User: How does this starting nanobody sit on its target, a bacterial DUF5615 domain-containing protein?

Target: MKILLDECIDRRLAGEIAGHDVKTVEDMRWKGVRNGRLLSLCEKEFDVFITVDQNLPHQQNLAALNIAVLILAAPTNKLSDLKRLVPMILAELPIAKRGRATTIKYP

Starting design: QLQLVESGGGLVQAGGSLRLSCTASGSLRAAGWFRQGPGKEREFVAVISYDGRKKYYVDSVKGRFTISRDNAKNTLYLQMNSLKSEDTAVYYCAALDLDDPQDMYWGKGTRVTVSS

Structure prediction before any mutation:
Amino acid sequence: MKILLDECIDRRLAGEIAGHDVKTVEDMRWKGVRNGRLLSLCEKEFDVFITVDQNLPHQQNLAALNIAVLILAAPTNKLSDLKRLVPMILAELPIAKRGRATTIKYP
Amino acid sequence: QLQLVESGGGLVQAGGSLRLSCTASGSLRAAGWFRQGPGKEREFVAVISYDGRKKYYVDSVKGRFTISRDNAKNTLYLQMNSLKSEDTAVYYCAALDLDDPQDMYWGKGTRVTVSS
Repeated sequence: MKILLDECIDRRLAGEIAGHDVKTVEDMRWKGVRNGRLLSLCEKEFDVFITVDQNLPHQQNLAALNIAVLILAAPTNKLSDLKRLVPMILAELPIAKRGRATTIKYP
Repeated sequence: QLQLVESGGGLVQAGGSLRLSCTASGSLRAAGWFRQGPGKEREFVAVISYDGRKKYYVDSVKGRFTISRDNAKNTLYLQMNSLKSEDTAVYYCAALDLDDPQDMYWGKGTRVTVSS
């Protein structure tokens, strides 16, 4: 699948998501683009958007967008914490639904 | 709210086997087993996709542990063979709710002790 990592996510997480085409917001030269416009750009080229922004579903009408959103919720946003979620990310990707957000939480 | 209840833990000698079960109050999407050993952080053990076609294991258990699921019974399993002392931990079930995937839920855990 084609996956976009939000700019707040450590880019090294892309290497942990094996078997997928993973790009960062910085790779696309979309750094600093606000969420509404970013999602509009993303849905044209990507299948999945991964973010740590838990407020995104409350700020954006995801149902109108042709993109699946995964929200990562770990104790910190450090790579060491986020990489622990990768097995659940990989297991969820096959059925991640466009126009919806799925939160993957690590206590 | 999805509830997860683990069972099947206990005391076993090294080289032995245990089968863990996790019974859910509702249907599961992606689901898995995690463990926390003495003085260690909680680590991923095995994760399985909704249709069971994708299975992921931590390297230290590959070839010894098998994750499976029965979606009709809302149940997740972990078959643990050739157990080693380093497998001693509290084993937790974790899953996404099929009907509301915005939350990930965790069980209270079941203790596995592997004696030498």

Reply: All structures and binding effects here are computed, not measured, and numbering is sequential along each chain. The binder's A30, F44, V47, S49, Y56 and L96 cover a target helix spanning P87 to E92. Binder residues P101, Q102, M104 and W106 follow the target strand from T103 to Y106. Salt bridges join binder R29 to target E92, and binder E41 to target R84. This design is our first reference.

User: In which direction does A to P at position 30 push binding?

Reply: Downward, by prediction. A30 rests against target A91 and E92, whereas the proline design has no reliable pose. Proline restricts the backbone, which may not suit the loop in this sequence.

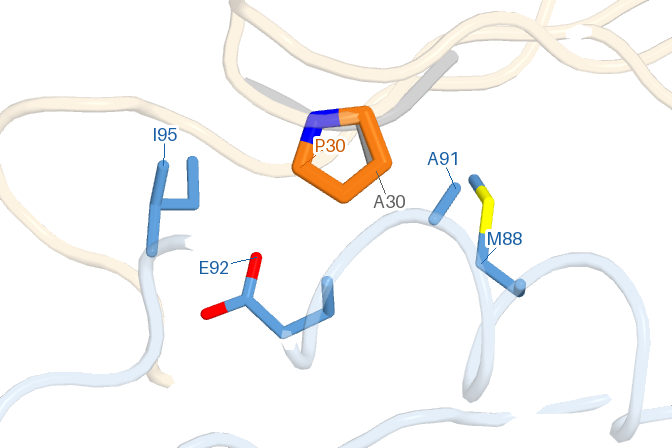
A to P at position 30, with the old side chain gray, the new one orange, and target M88, A91, E92 and I95 blue. The close-ups each come from a single predicted structure, whose polar contacts are dashed; a bond that most other predictions lack is treated as absent in the text.

User: With A to K at position 31 and L to V at position 96, would you call the binder stronger or weaker?

Reply: Much weaker, as modelled. A31 grazes target M88, and L96 lies against target M88, E92 and T102. No dependable pose emerges afterward. Lysine may crowd the site or valine may fall short, but their effects are not separated.

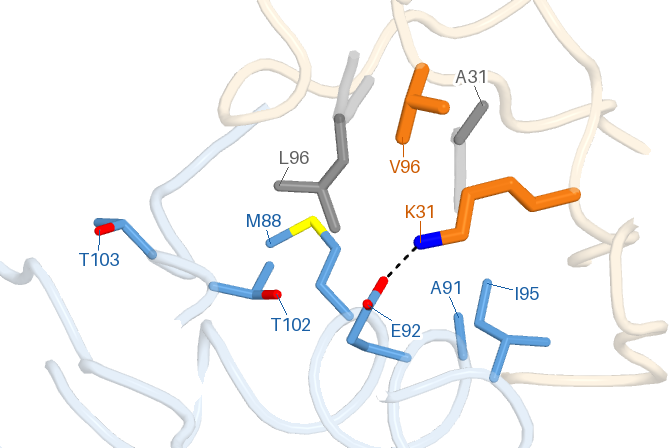
A to K at position 31 and L to V at position 96, near target M88, E92 and T102.

User: Should I prioritize V to F at position 47 with P to Q at position 101?

Reply: No, predicted binding falls sharply. V47 meets target P87 and M88, while P101 forms a backbone hydrogen bond with target T103. The new placement is uncertain. Possibly the ring is too large, or the loop needs proline's stiffness.

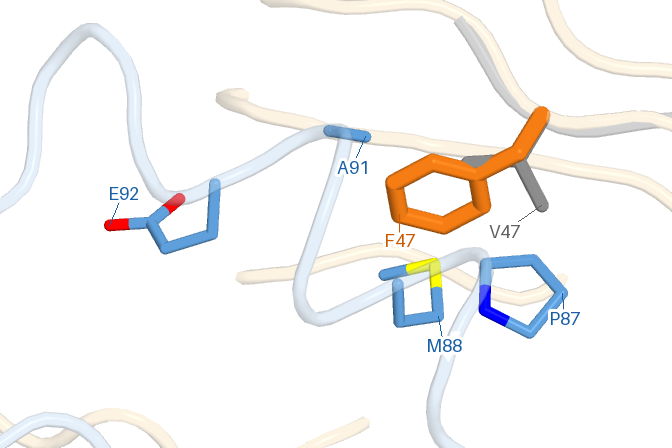
V to F at position 47, overlaid on the reference pose near target P87 and M88.

User: Is binding lost with D to W at position 100?

Reply: No, it is predicted to be preserved. Neither residue holds a steady contact with the target, which probably explains the tolerance. The reference stays.

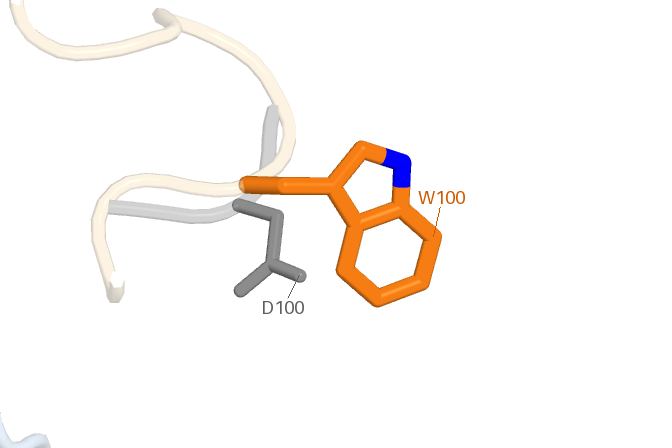
D to W at position 100, with no target residue close enough to draw.

User: Weaker or stronger: V to F at position 47 with Y to I at position 50?

Reply: Far weaker in the prediction. V47 sits on target P87 and M88, and Y50 on target I95, but the new design cannot be placed reliably. Both designs containing F47 fare badly, suggesting limited room there, though neither isolates it.

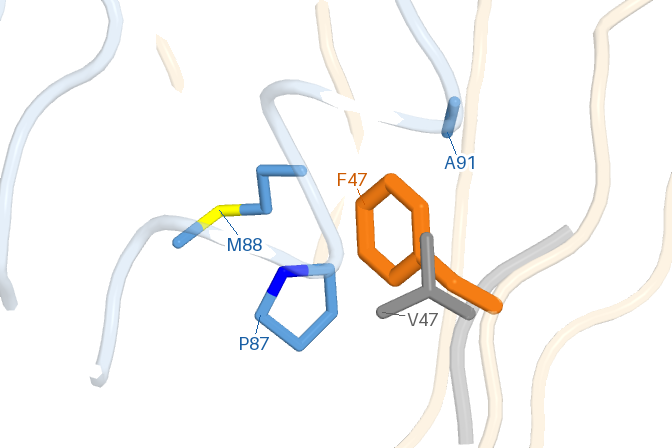
V to F at position 47, beside target P87, M88 and A91.

User: Following S to I at position 49 and D to N at position 103, how does the binder compare with the reference?

Reply: It is expected to bind much worse. S49 fits against target A91, and D103 only brushes target T103. The resulting pose is unresolved. Branched isoleucine may not fit where serine does, although either replacement could be responsible.

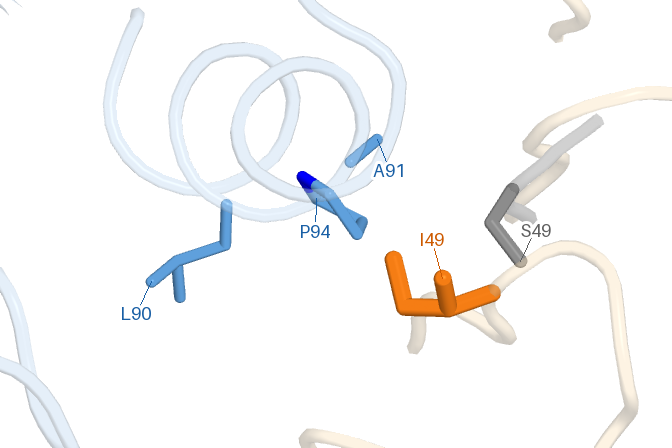
S to I at position 49, near target L90, A91 and P94.

User: Which way do R to K at position 29 and I to Y at position 48 push binding?

Reply: Steeply downward, as computed. Besides its salt bridge, R29 touches target I95 and hydrogen-bonds to its backbone, while I48 skims target A91. Lysine keeps the charge with shorter reach, and tyrosine adds bulk, but without a trustworthy pose the cause stays open.

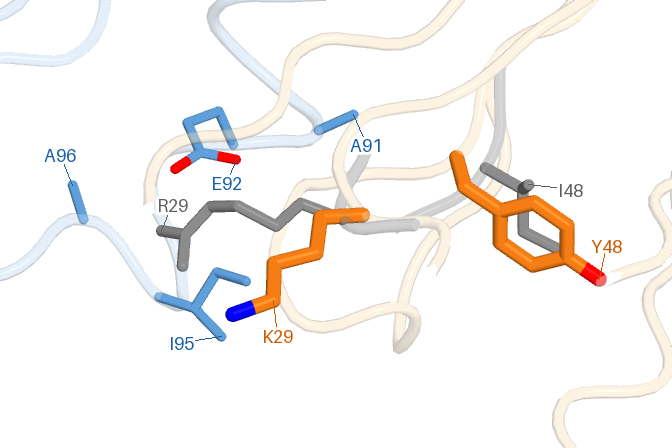
R to K at position 29 and I to Y at position 48, overlaid on the reference pose near target A91, E92 and I95.

User: Would D to E at position 103 make a stronger or weaker binder?

Reply: Neither; predicted binding is comparable. Both residues carry the same charge and make only glancing contact with target T103. The replacement is not kept.

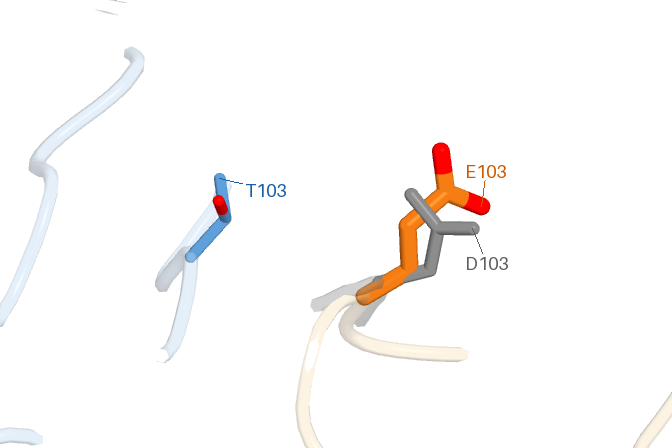
D to E at position 103, beside target T103.

User: Does A to Y at position 31 deserve priority?

Reply: No, modelled binding drops heavily. A31 just reaches target M88, and tyrosine leaves no credible pose. This lone replacement suggests that the position lacks space for a large side chain.

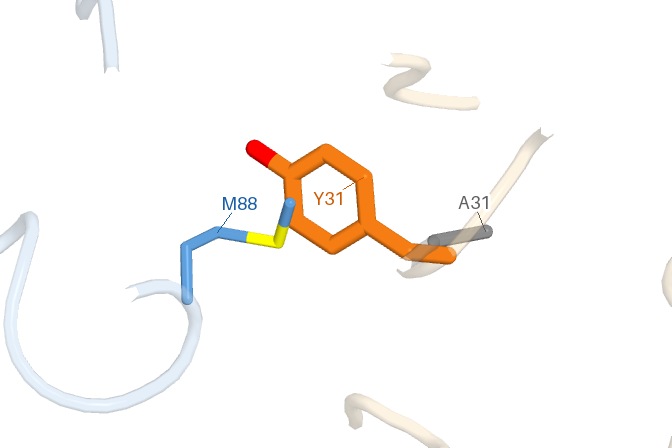
A to Y at position 31, overlaid on the reference pose by target M88.

User: Is binding lost with A to F at position 30 and D to W at position 100?

Reply: No, a gain is predicted. F30 keeps alanine's contacts with target A91 and E92 and also reaches M88, whose sulfur-containing side chain suits an aromatic ring. Binder F34, R42 and F44 gain contacts around target Y106 and P107, while V47 and L96 give up some on the helix. W100 makes no steady contact and is neutral alone, so F30 probably drives the gain. This design becomes the reference.

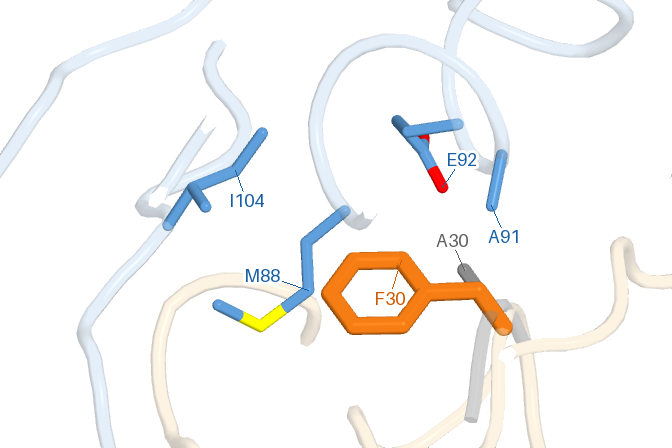
A to F at position 30, among target M88, A91, E92 and I104.

User: Weaker or stronger: F to V at position 30 with Y to N at position 56?

Reply: Much weaker, by prediction. F30 covers target M88, A91 and E92, and Y56 leans on target L90 and A91. The smaller residues give no settled pose, perhaps because too much nonpolar cover is removed from the helix.

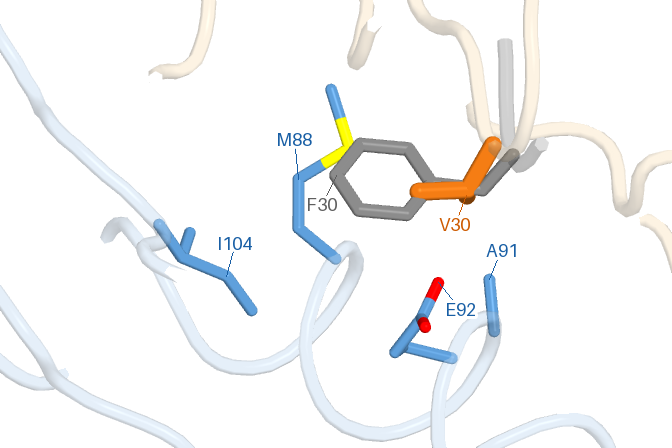
F to V at position 30, near target M88, A91, E92 and I104.

User: After R to G at position 29 and D to E at position 103, how does the binder compare?

Reply: It is predicted to bind better than the reference. G29 gives up arginine's contacts with target E92 and I95, and position 103 has no steady contact before or after. Binder F30 leaves target A91, but F30 and M104 now meet target I104, and L96 meets target T102. Since E103 is neutral in the starting design, glycine's flexibility may be what lets the binder settle toward the strand. Both replacements enter the reference.

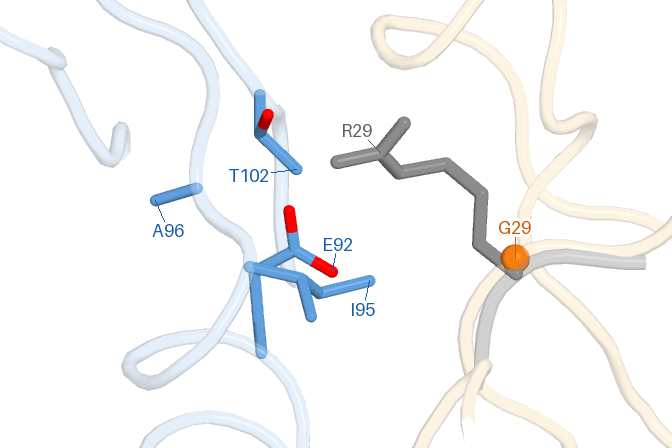
R to G at position 29, near target E92, I95 and T102.

User: In which direction does F to P at position 30 push binding?

Reply: Upward, as modelled, making this the reference. F30 contacts target M88, E92 and I104, whereas P30 nestles against A91, E92 and I95. Binder E41 regains its salt bridge with target R84, though binder F34 and F44 lose contacts. Proline is unfavorable in the starting design, so context matters: the neighboring G29 may let the loop accommodate it.

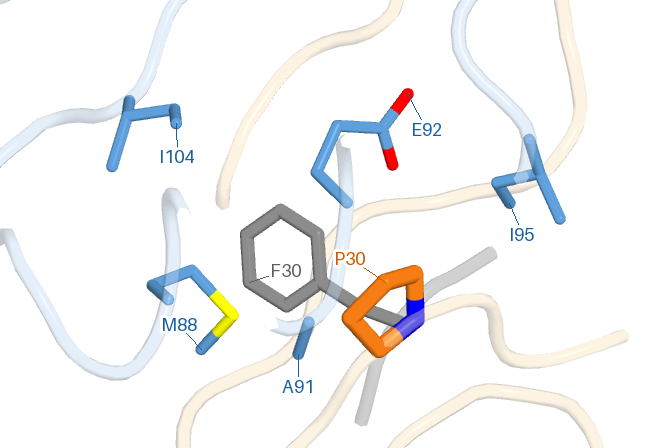
F to P at position 30, beside target M88, A91, E92 and I95.

User: With I to L at position 48 and L to M at position 96, is the result stronger or weaker?

Reply: Far weaker, as computed. Position 48 grazes target A91 either way. M96 keeps leucine's contacts with target M88 and I104 but loses E92 and T102. Binder S49, W100 and P101 also part from target A91, K97 and A101, respectively. Leucine's branched shape may fill this site better, though L48 could contribute.

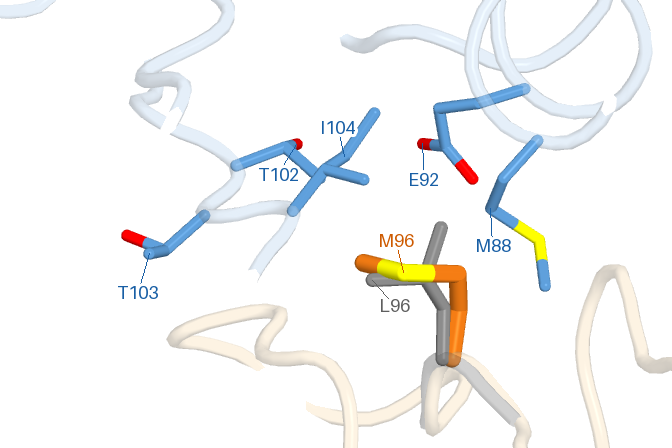
L to M at position 96, among target M88, E92, T102 and I104.

User: Should I prioritize L to F at position 96 with L to W at position 98?

Reply: No, expected binding falls a long way. L96 sits between the target's helix and strand, while L98 lightly touches target I95. The aromatic pair yields no convincing pose and may simply be too bulky.

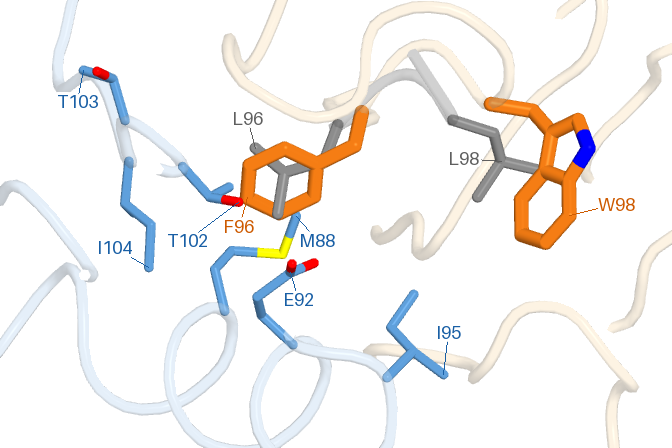
L to F at position 96 and L to W at position 98, near target M88, I95 and I104.

User: Is binding lost with I to V at position 48 and L to K at position 96?

Reply: Yes, predicted binding declines severely. I48 has only marginal contact with target A91, whereas L96 lies among target M88, E92, T102 and I104. The new pose is uncertain. Burying a charge beside M88 and I104 could be costly, but valine's share is unknown.

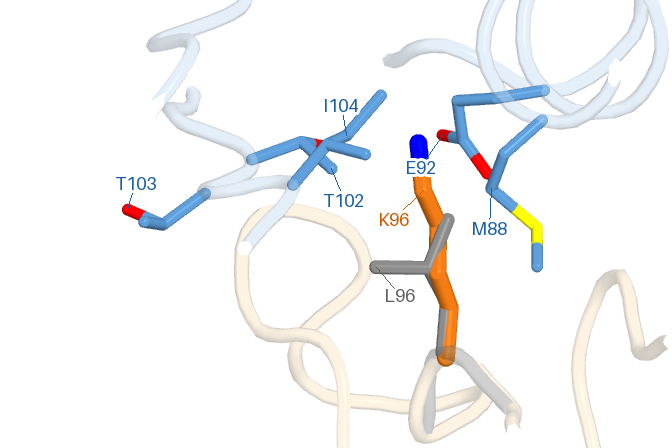
L to K at position 96, overlaid on the reference pose near target M88, E92, T102 and I104.

User: Which design is best overall?

Reply: The one carrying G29, P30, W100 and E103. Its interface is confidently modelled, and its predicted binding is far better than the starting design's.

Final design: QLQLVESGGGLVQAGGSLRLSCTASGSLGPAGWFRQGPGKEREFVAVISYDGRKKYYVDSVKGRFTISRDNAKNTLYLQMNSLKSEDTAVYYCAALDLDWPQEMYWGKGTRVTVSS

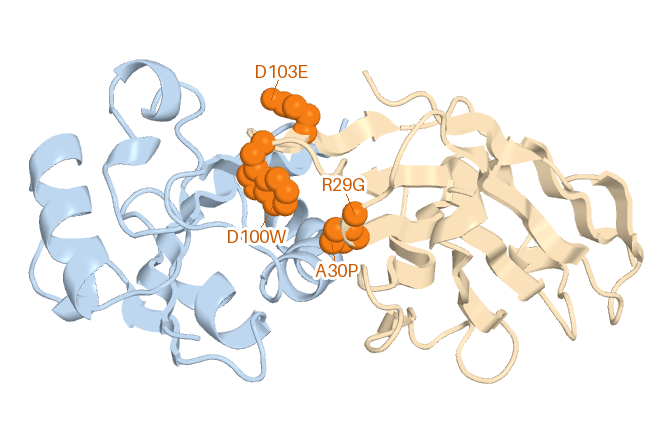
The whole final complex, with the target pale blue, the binder pale orange, and side chains that differ from the start as orange spheres.

User: What does this target want from a binder?

Reply: The predictions favor closely fitted, largely nonpolar cover across its helix and strand. Binder L96 and M104 span target M88 and I104. Compact V47 and S49 sit on the helix, with aromatic F44, Y50 and Y56 around them and P30 favored in the design with flexible G29. Along the strand, binder Q102 and M104 supply backbone hydrogen bonds, while aromatic F34 and W106 meet target Y106. Acidic binder E41 pairs with target R84, despite the like charge of target D81 nearby.

The binder's R29 salt bridge appears dispensable, and positions 100 and 103 tolerate the replacements tried. The predictions argue against bulk at position 31, and against P30 in the starting loop. Less certainly, because the evidence comes from paired replacements, they discourage enlarging V47 or S49, shrinking Y56, or replacing I48 or L96.